The target was transcription antitermination protein NusB from unclassified Candidatus Dependentiae.

Target sequence: MENSNGNHENIPVKVTELSRKDVRALIYHLLYSVECFDYQSSLNSIVANYNRFYDLDIAEDGEVFNITESVIESRKKLDEVIKPLLANWKLERLSVSTHLILRLAIWELLNTDIAPNIVLNEAIELSKGFSEKDAYKFVNGVLDEALKHLDELKKHK

Starting minibinder: MSPESERLAGAEAVSHFRPGEEPDLESIRRQFPNADDETIEVILEVRRSHWRLYLRLTRRRRRR

Predicted structure:
């Protein structure tokens, strides 16, 4: 039995101890759940389910919650940034997964000091793990274009 | 599949789902007997995504 009742070293993994890759994957899945419920379920209730099922301690004043909430609250602004980067593709033709990966990546570019090439590479990894086949090529093209205009994007955010 | 149809299938995927269990196509077909093949595939892929997340997040708890 994996939940040995005699092993006191089987404590829940604290969210603050997750790798940055695991944190991004967690945030992505929270964004996906909120989007799939069409913003009808509160982030609080979705997080409570994740804490229960993944045995996590996501706190409402913690990084995971705050980033997820900020991406949700700014999604229209993030989409306005994404639209011109798509060239001839329409925003509404993106899959849900690809759309949300781009929102998170653009949010990171605008709101953090993470090196931009790291943001791009991590978004590609998310796309390979959680989006449709070959979507990572599209994600790469969109974010590479964003990097060319990054200073301008930050001034007008 | 349209993004609206994907959202609906995604919502069905996470409803009454346990991320600690590997998803099974036959089980999903039994749970959603009226869903077309495209919807079943989205549900399967979303549940697999959560299964992979579960494995990543819990692997450290299984080690000393």
């Amino acid at each position: 039995m994996e939940n040995s009742n005699g092993n006191h070293e089987n404590i829940p993994v604290k969210v603050t101890e997750l790798s940055r890759k695991d944190v991004r994957a967690l945030i992505y899945h929270l964004l996906y759940s909120v989007e799939c419920f069409d913003y009808q379920s509160s982030l609080n209730s979705i997080v409570a389910n994740y804490n229960r099922f993944y045995d996590l301690d996501i706190a409402e004043d913690g990084e995971v919650f705050n980033i997820t909430e900020s991406v949700i609250e700014s999604r229209k602004k993030l989409d306005e940034v994404i639209k011109p980067l798509l060239a001839n593709w329409k925003l509404e033709r993106l899959s849900v997964s690809t759309h949300l990966i781009l929102r998170l990546a653009i949010w990171e570019l605008l709101n953090t000091d993470i090196a931009p090439n790291i943001v791009l590479n991590e978004a590609i990894e998310l796309s390979k793990g959680f989006s449709e086949k070959d979507a990572y090529k599209f994600v790469n093209g969109v974010l590479d274009e964003a990097l060319k205009h990054l200073d301008e994007l930050k001034k007008h955010k | 599949m349209s993004p609206e149809s994907e959202r609906l299938a995604g919502a069905e995927a996470v409803s009454h789902f346990r991320p600690g269990e590997e998803p099974d196509l036959e089980s999903i077909r039994r749970q959603f007997p009226n869903a077309d093949d495209e919807t079943i595939e989205v549900i399967l892929e979303v549940r697999r995504s959560h299964w992979r997340l579960y494995l990543r997040l819990t692997r450290r708890r299984r080690r000393r």

Every structure and effect here was computed, with outcomes drawn from comparisons of predicted interfaces rather than from measurements.

The first mutant was L53R, in the binder's third helix, where leucine lay against the target's Ala25, Leu26, His29 and Tyr54. It was predicted to fall far short of the incumbent, at that point the starting design. The complex could not be modelled reliably, probably because a long, charged side chain suited this largely nonpolar patch poorly.

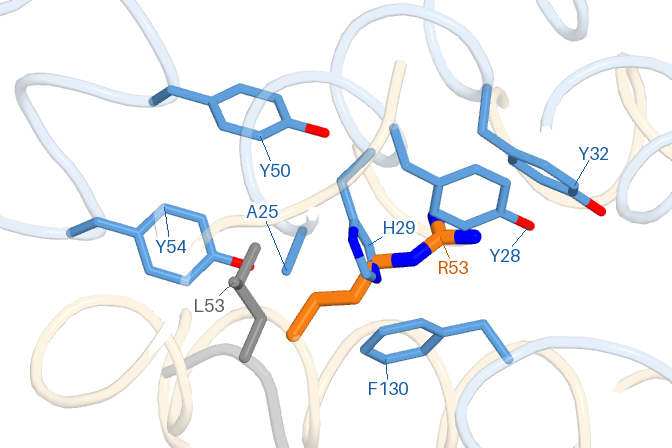
L53R laid onto the earlier design's pose near target Ala25, His29 and Tyr54, with the old side chain gray, the new one orange and target residues blue. In every panel, a dashed line is a polar contact in that particular model; the description keeps to bonds found in a majority of the models.

L53G removed the same leucine side chain altogether. This variant was expected to lose a great deal of affinity, and again no dependable binding arrangement emerged. Glycine would leave the patch uncovered and tends to destabilize helices, so the position seemed to need nonpolar bulk.

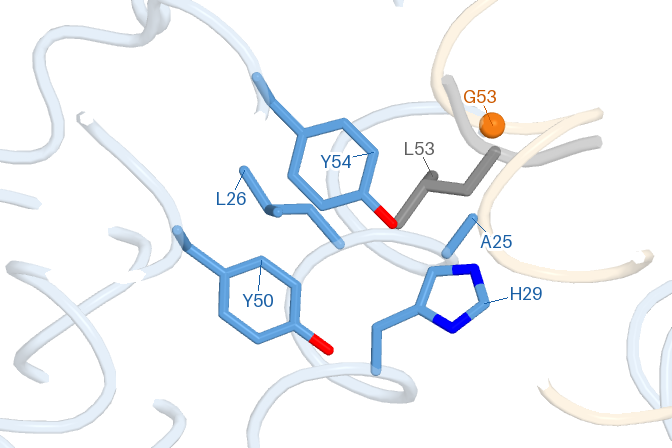
L53G beside target Ala25, Leu26, His29 and Tyr54.

R60Q replaced an arginine near the binder's C-terminus that only grazed target Ser19. Given this substitution, the model expected essentially unaltered binding. Glutamine rested against target Leu18, apparently exchanging one marginal contact for another.

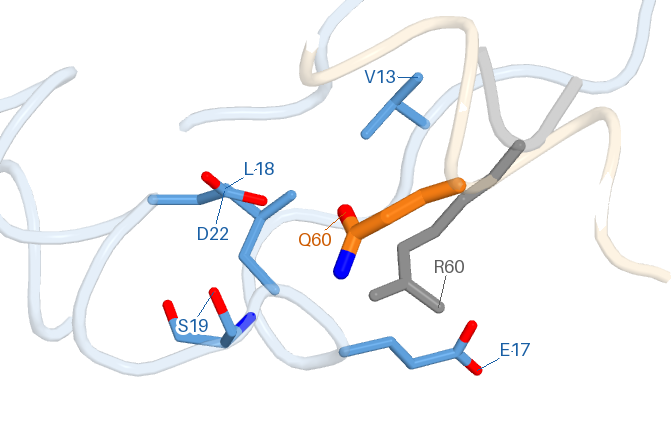
R60Q near target Leu18, Ser19 and Asp22.

P3W altered the start of the binder's first helix, where proline brushed target Glu92, Leu94 and Val96. Predicted affinity stayed at about the incumbent's baseline. Tryptophan covered target Glu35, Val96 and His99, and binder Arg7 gained a salt bridge to target Asp38. There was evidently room for a large residue, but filling it did not seem to be enough.

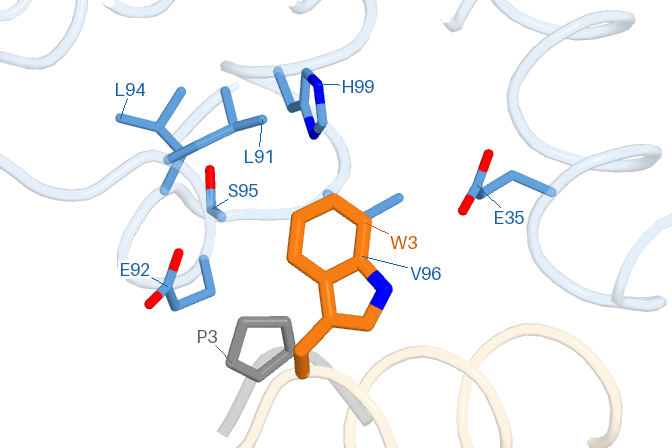
P3W beside target Glu35, Val96 and His99.

L53F+Y54F+L57M changed Leu53 and two neighbors in the binder's third helix: Tyr54, which touched the target's own Tyr54, and Leu57, which touched target Leu18, Tyr54 and Leu56. The set was predicted to underperform the incumbent. Phe53 reached target Asp22 and Phe130, and Phe54 spread onto Leu26, His29 and Tyr50, but Phe53 and Met57 both lost target Tyr54. Hydrogen bonds from binder Glu6, Ser49 and His50 also disappeared. The extra bulk may have shifted the binder, though no single substitution could be blamed.

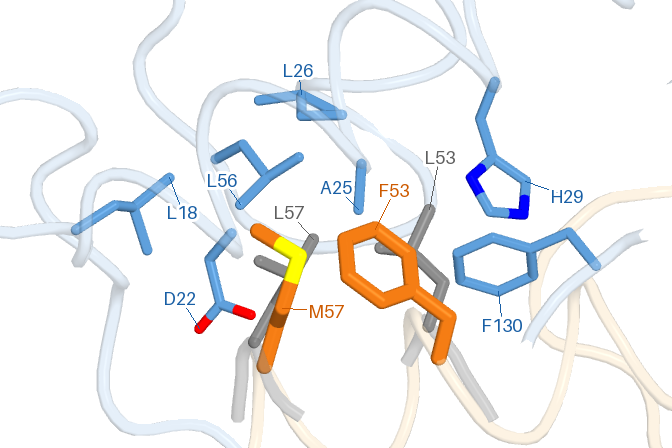
L53F and L57M among target Leu18, Ala25, His29, Leu56 and Phe130.

R56S shortened a third-helix arginine that formed a salt bridge with target Asp22. The variant was expected to keep roughly the incumbent's affinity. Serine hydrogen-bonded to the same aspartate, suggesting that a neutral polar partner could stand in for the charge.

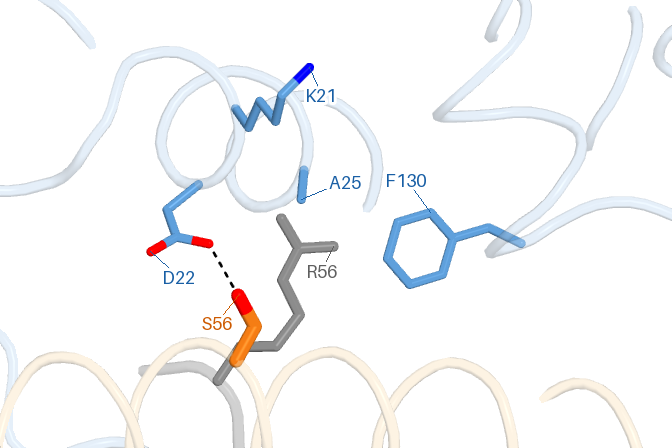
R56S near target Lys21 and Asp22.

R7I replaced a first-helix arginine that leaned on target Glu35 and paired with its charge. Here the model expected diminished binding. Isoleucine touched target Val96 instead, and that nonpolar contact probably failed to compensate for leaving the glutamate without its partner.

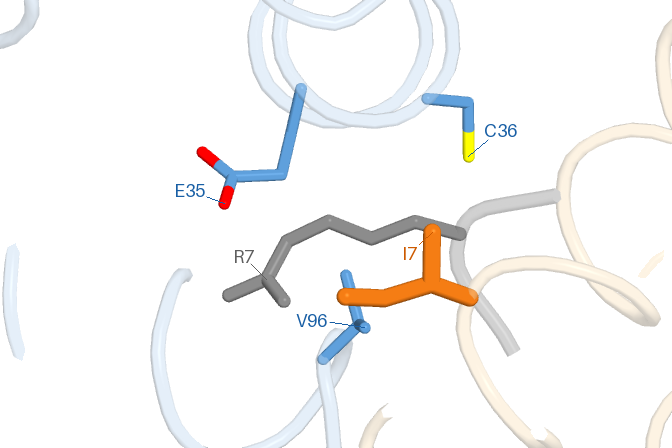
R7I beside target Glu35, Cys36 and Val96.

V14L lengthened a first-helix valine that touched target Phe37. Relative to the incumbent, it raised predicted affinity, and it was carried forward. Leucine kept Phe37 and also reached target Ser33 and Cys36, although binder Leu53 slipped off target Leu26. The longer side chain likely filled space that valine could not reach, and leucine is also the better helix former.

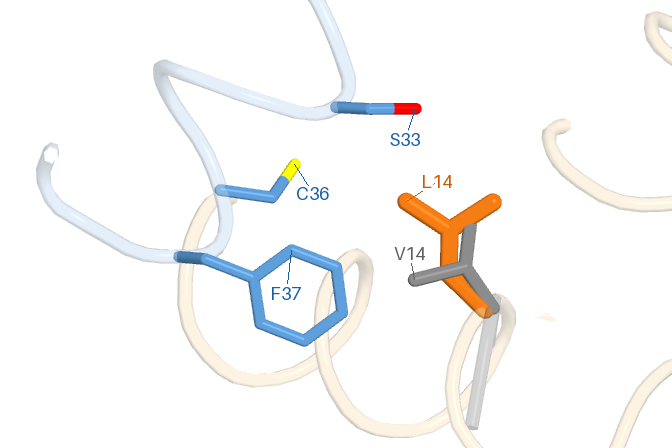
V14L against target Ser33, Cys36 and Phe37.

R52K, made on the new V14L incumbent, swapped a third-helix arginine that only skimmed target Gly129. It was predicted to match the incumbent. Lysine hydrogen-bonded to the Gly129 backbone and lay against target Phe130, but the two long, positive side chains appeared interchangeable.

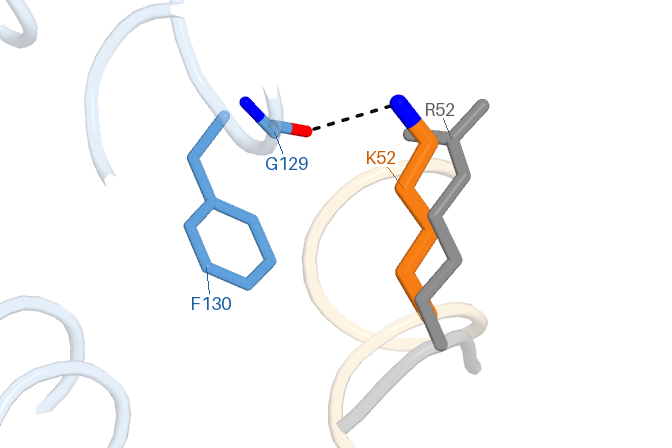
R52K near target Gly129 and Phe130.

H50N+L53F+R60V altered the binder's third helix. His50 had touched target His29 and Tyr50 and hydrogen-bonded to Tyr54, Leu53 had contacted target Ala25, His29 and Tyr54, and Arg60 had by now formed a salt bridge with target Asp22. The variant was expected to lose affinity. Asn50 kept the hydrogen bonding but not the packing, Phe53 added target Leu26, and Val60 found no lasting partner. Binder Ser49 also lost its hydrogen bond to target His29. Both mutants containing Phe53 had now done worse, which cast suspicion on the ring without isolating it.

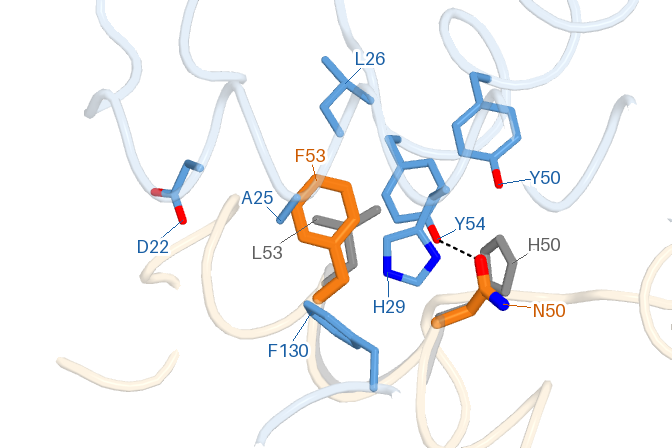
L53F and H50N near target Leu26, His29, Tyr50 and Tyr54.

S49V replaced that third-helix serine, the hydrogen-bond partner of target His29. The model expected sharply diminished binding. Valine pressed against target His29 and Phe130, and binder His50 gained a hydrogen bond to His29. Meanwhile binder Ala11, His50 and Leu53 lost contact with target Cys36, Tyr50 and Ala25, respectively. Such scattered losses suggested that the branched side chain crowded a tight spot and displaced the binder.

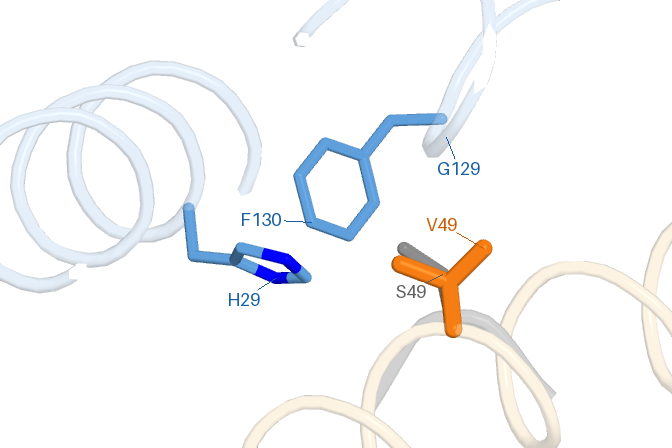
S49V beside target His29, Gly129 and Phe130.

R61Q changed an arginine near the binder's C-terminus that rested on target Val13. Predicted affinity remained near baseline. Glutamine kept that contact and added target His8, so the charge seemed dispensable here.

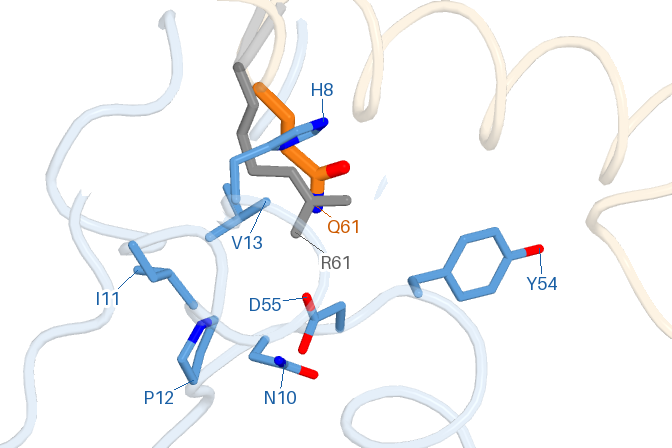
R61Q near target His8, Val13 and Asp55.

R60E reversed the charge of binder Arg60, which was paired with target Asp22. The mutant was predicted to perform about as well as the incumbent. Glutamate touched target Leu18 and sat close to the like-charged Asp22. Together with R60Q, this suggested a peripheral position where water could screen the charges.

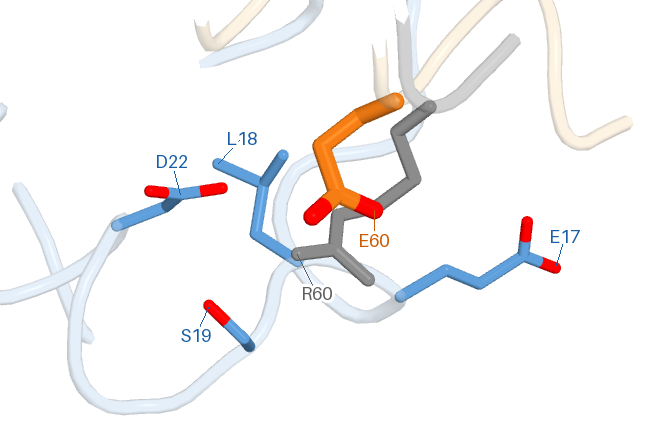
R60E near target Leu18 and Asp22.

P3R returned to the first-helix proline and its faint contacts with target Glu92, Leu94 and Val96. The variant was expected to gain affinity and became the incumbent. Arginine formed a salt bridge with target Glu35, hydrogen-bonded to His99 and the Leu94 backbone, and lay along Val96 and His99. Binder Arg7 also picked up target Cys36. Since tryptophan had covered much the same surface without benefit, charge and hydrogen bonding were the likely difference.

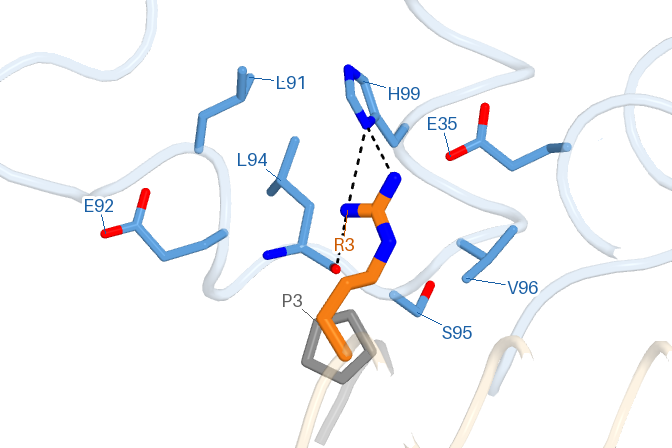
P3R among target Glu35, Leu94, Val96 and His99.

G20S, on the incumbent carrying P3R+V14L, altered a binder loop glycine with no persistent target contact. The model expected binding to stay much the same. Serine also stayed clear of the target. Farther away, binder Arg56 gained a hydrogen bond to the backbone of target Lys21, and binder Leu57 touched target Asp22, with no apparent benefit.

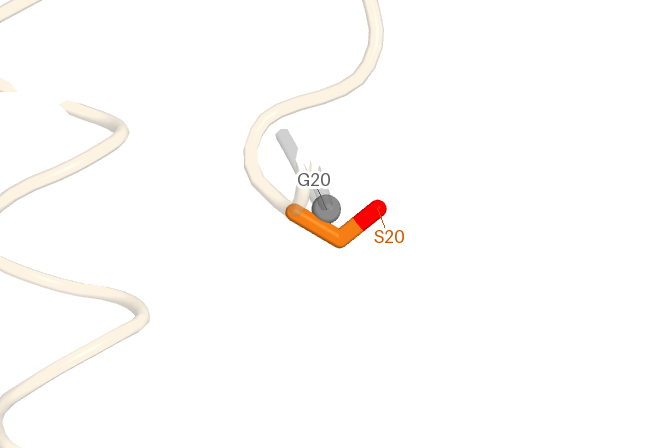
G20S, with no target residue close enough to be drawn.

G20S+H50A+R52K combined that loop substitution with two in the third helix. Binder His50 had touched target His29 and Tyr50 and made a backbone hydrogen bond with Tyr54, while binder Arg52 had hydrogen-bonded to the backbone of target Gly129. The combination raised predicted affinity over the incumbent and was kept.

The contacts did not explain the gain. Ser20 remained away from the target, Ala50 only brushed target His29 and Tyr54, and Lys52 just grazed target Gly129 and Phe130. Binder Leu14 gained target Tyr32, Leu57 traded target Tyr54 for Asp22, and Ser49 lost its hydrogen bond to target His29. G20S and R52K had each been neutral alone, so relief of crowding by alanine was plausible, but H50A was never tested separately.

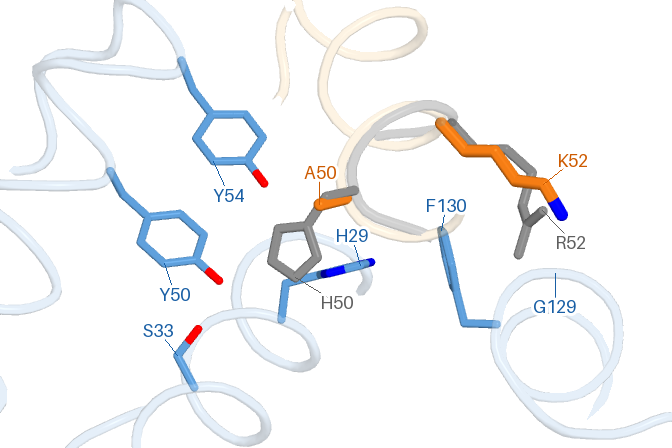
H50A and R52K near target His29, Tyr54, Gly129 and Phe130.

The best design overall therefore carried P3R+V14L+G20S+H50A+R52K. It was predicted to bind far better than the start, with a confidently modelled interface.

Final sequence: MSRESERLAGAEALSHFRPSEEPDLESIRRQFPNADDETIEVILEVRRSAWKLYLRLTRRRRRR

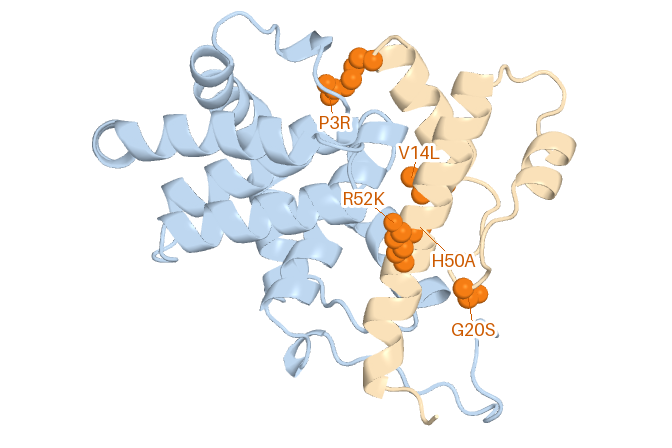
The final complex, with the target pale blue, the binder pale orange and the side chains that differ from the start as orange spheres.

Overall, the predictions favored nonpolar side chains of the right size on two target patches: binder Leu53 against Ala25, Leu26, His29 and Tyr54, and binder Leu14 against Tyr32, Ser33, Cys36 and Phe37. Near target Glu35, they favored arginine at binder positions 3 and 7, where tryptophan and isoleucine, respectively, did less well.

Near target His29, small residues seemed to suit the binder, with serine at 49 and alanine at 50 in the best design. That design lacked the Ser49 hydrogen bond, so size probably mattered more than the bond. Binder positions 20, 52, 56, 60 and 61 tolerated the single substitutions tried, making their polar contacts look like a low priority. On these predictions, the things to avoid were arginine or glycine at 53, a branched residue like valine at 49, isoleucine at 7 and, less certainly, an aromatic ring at 53.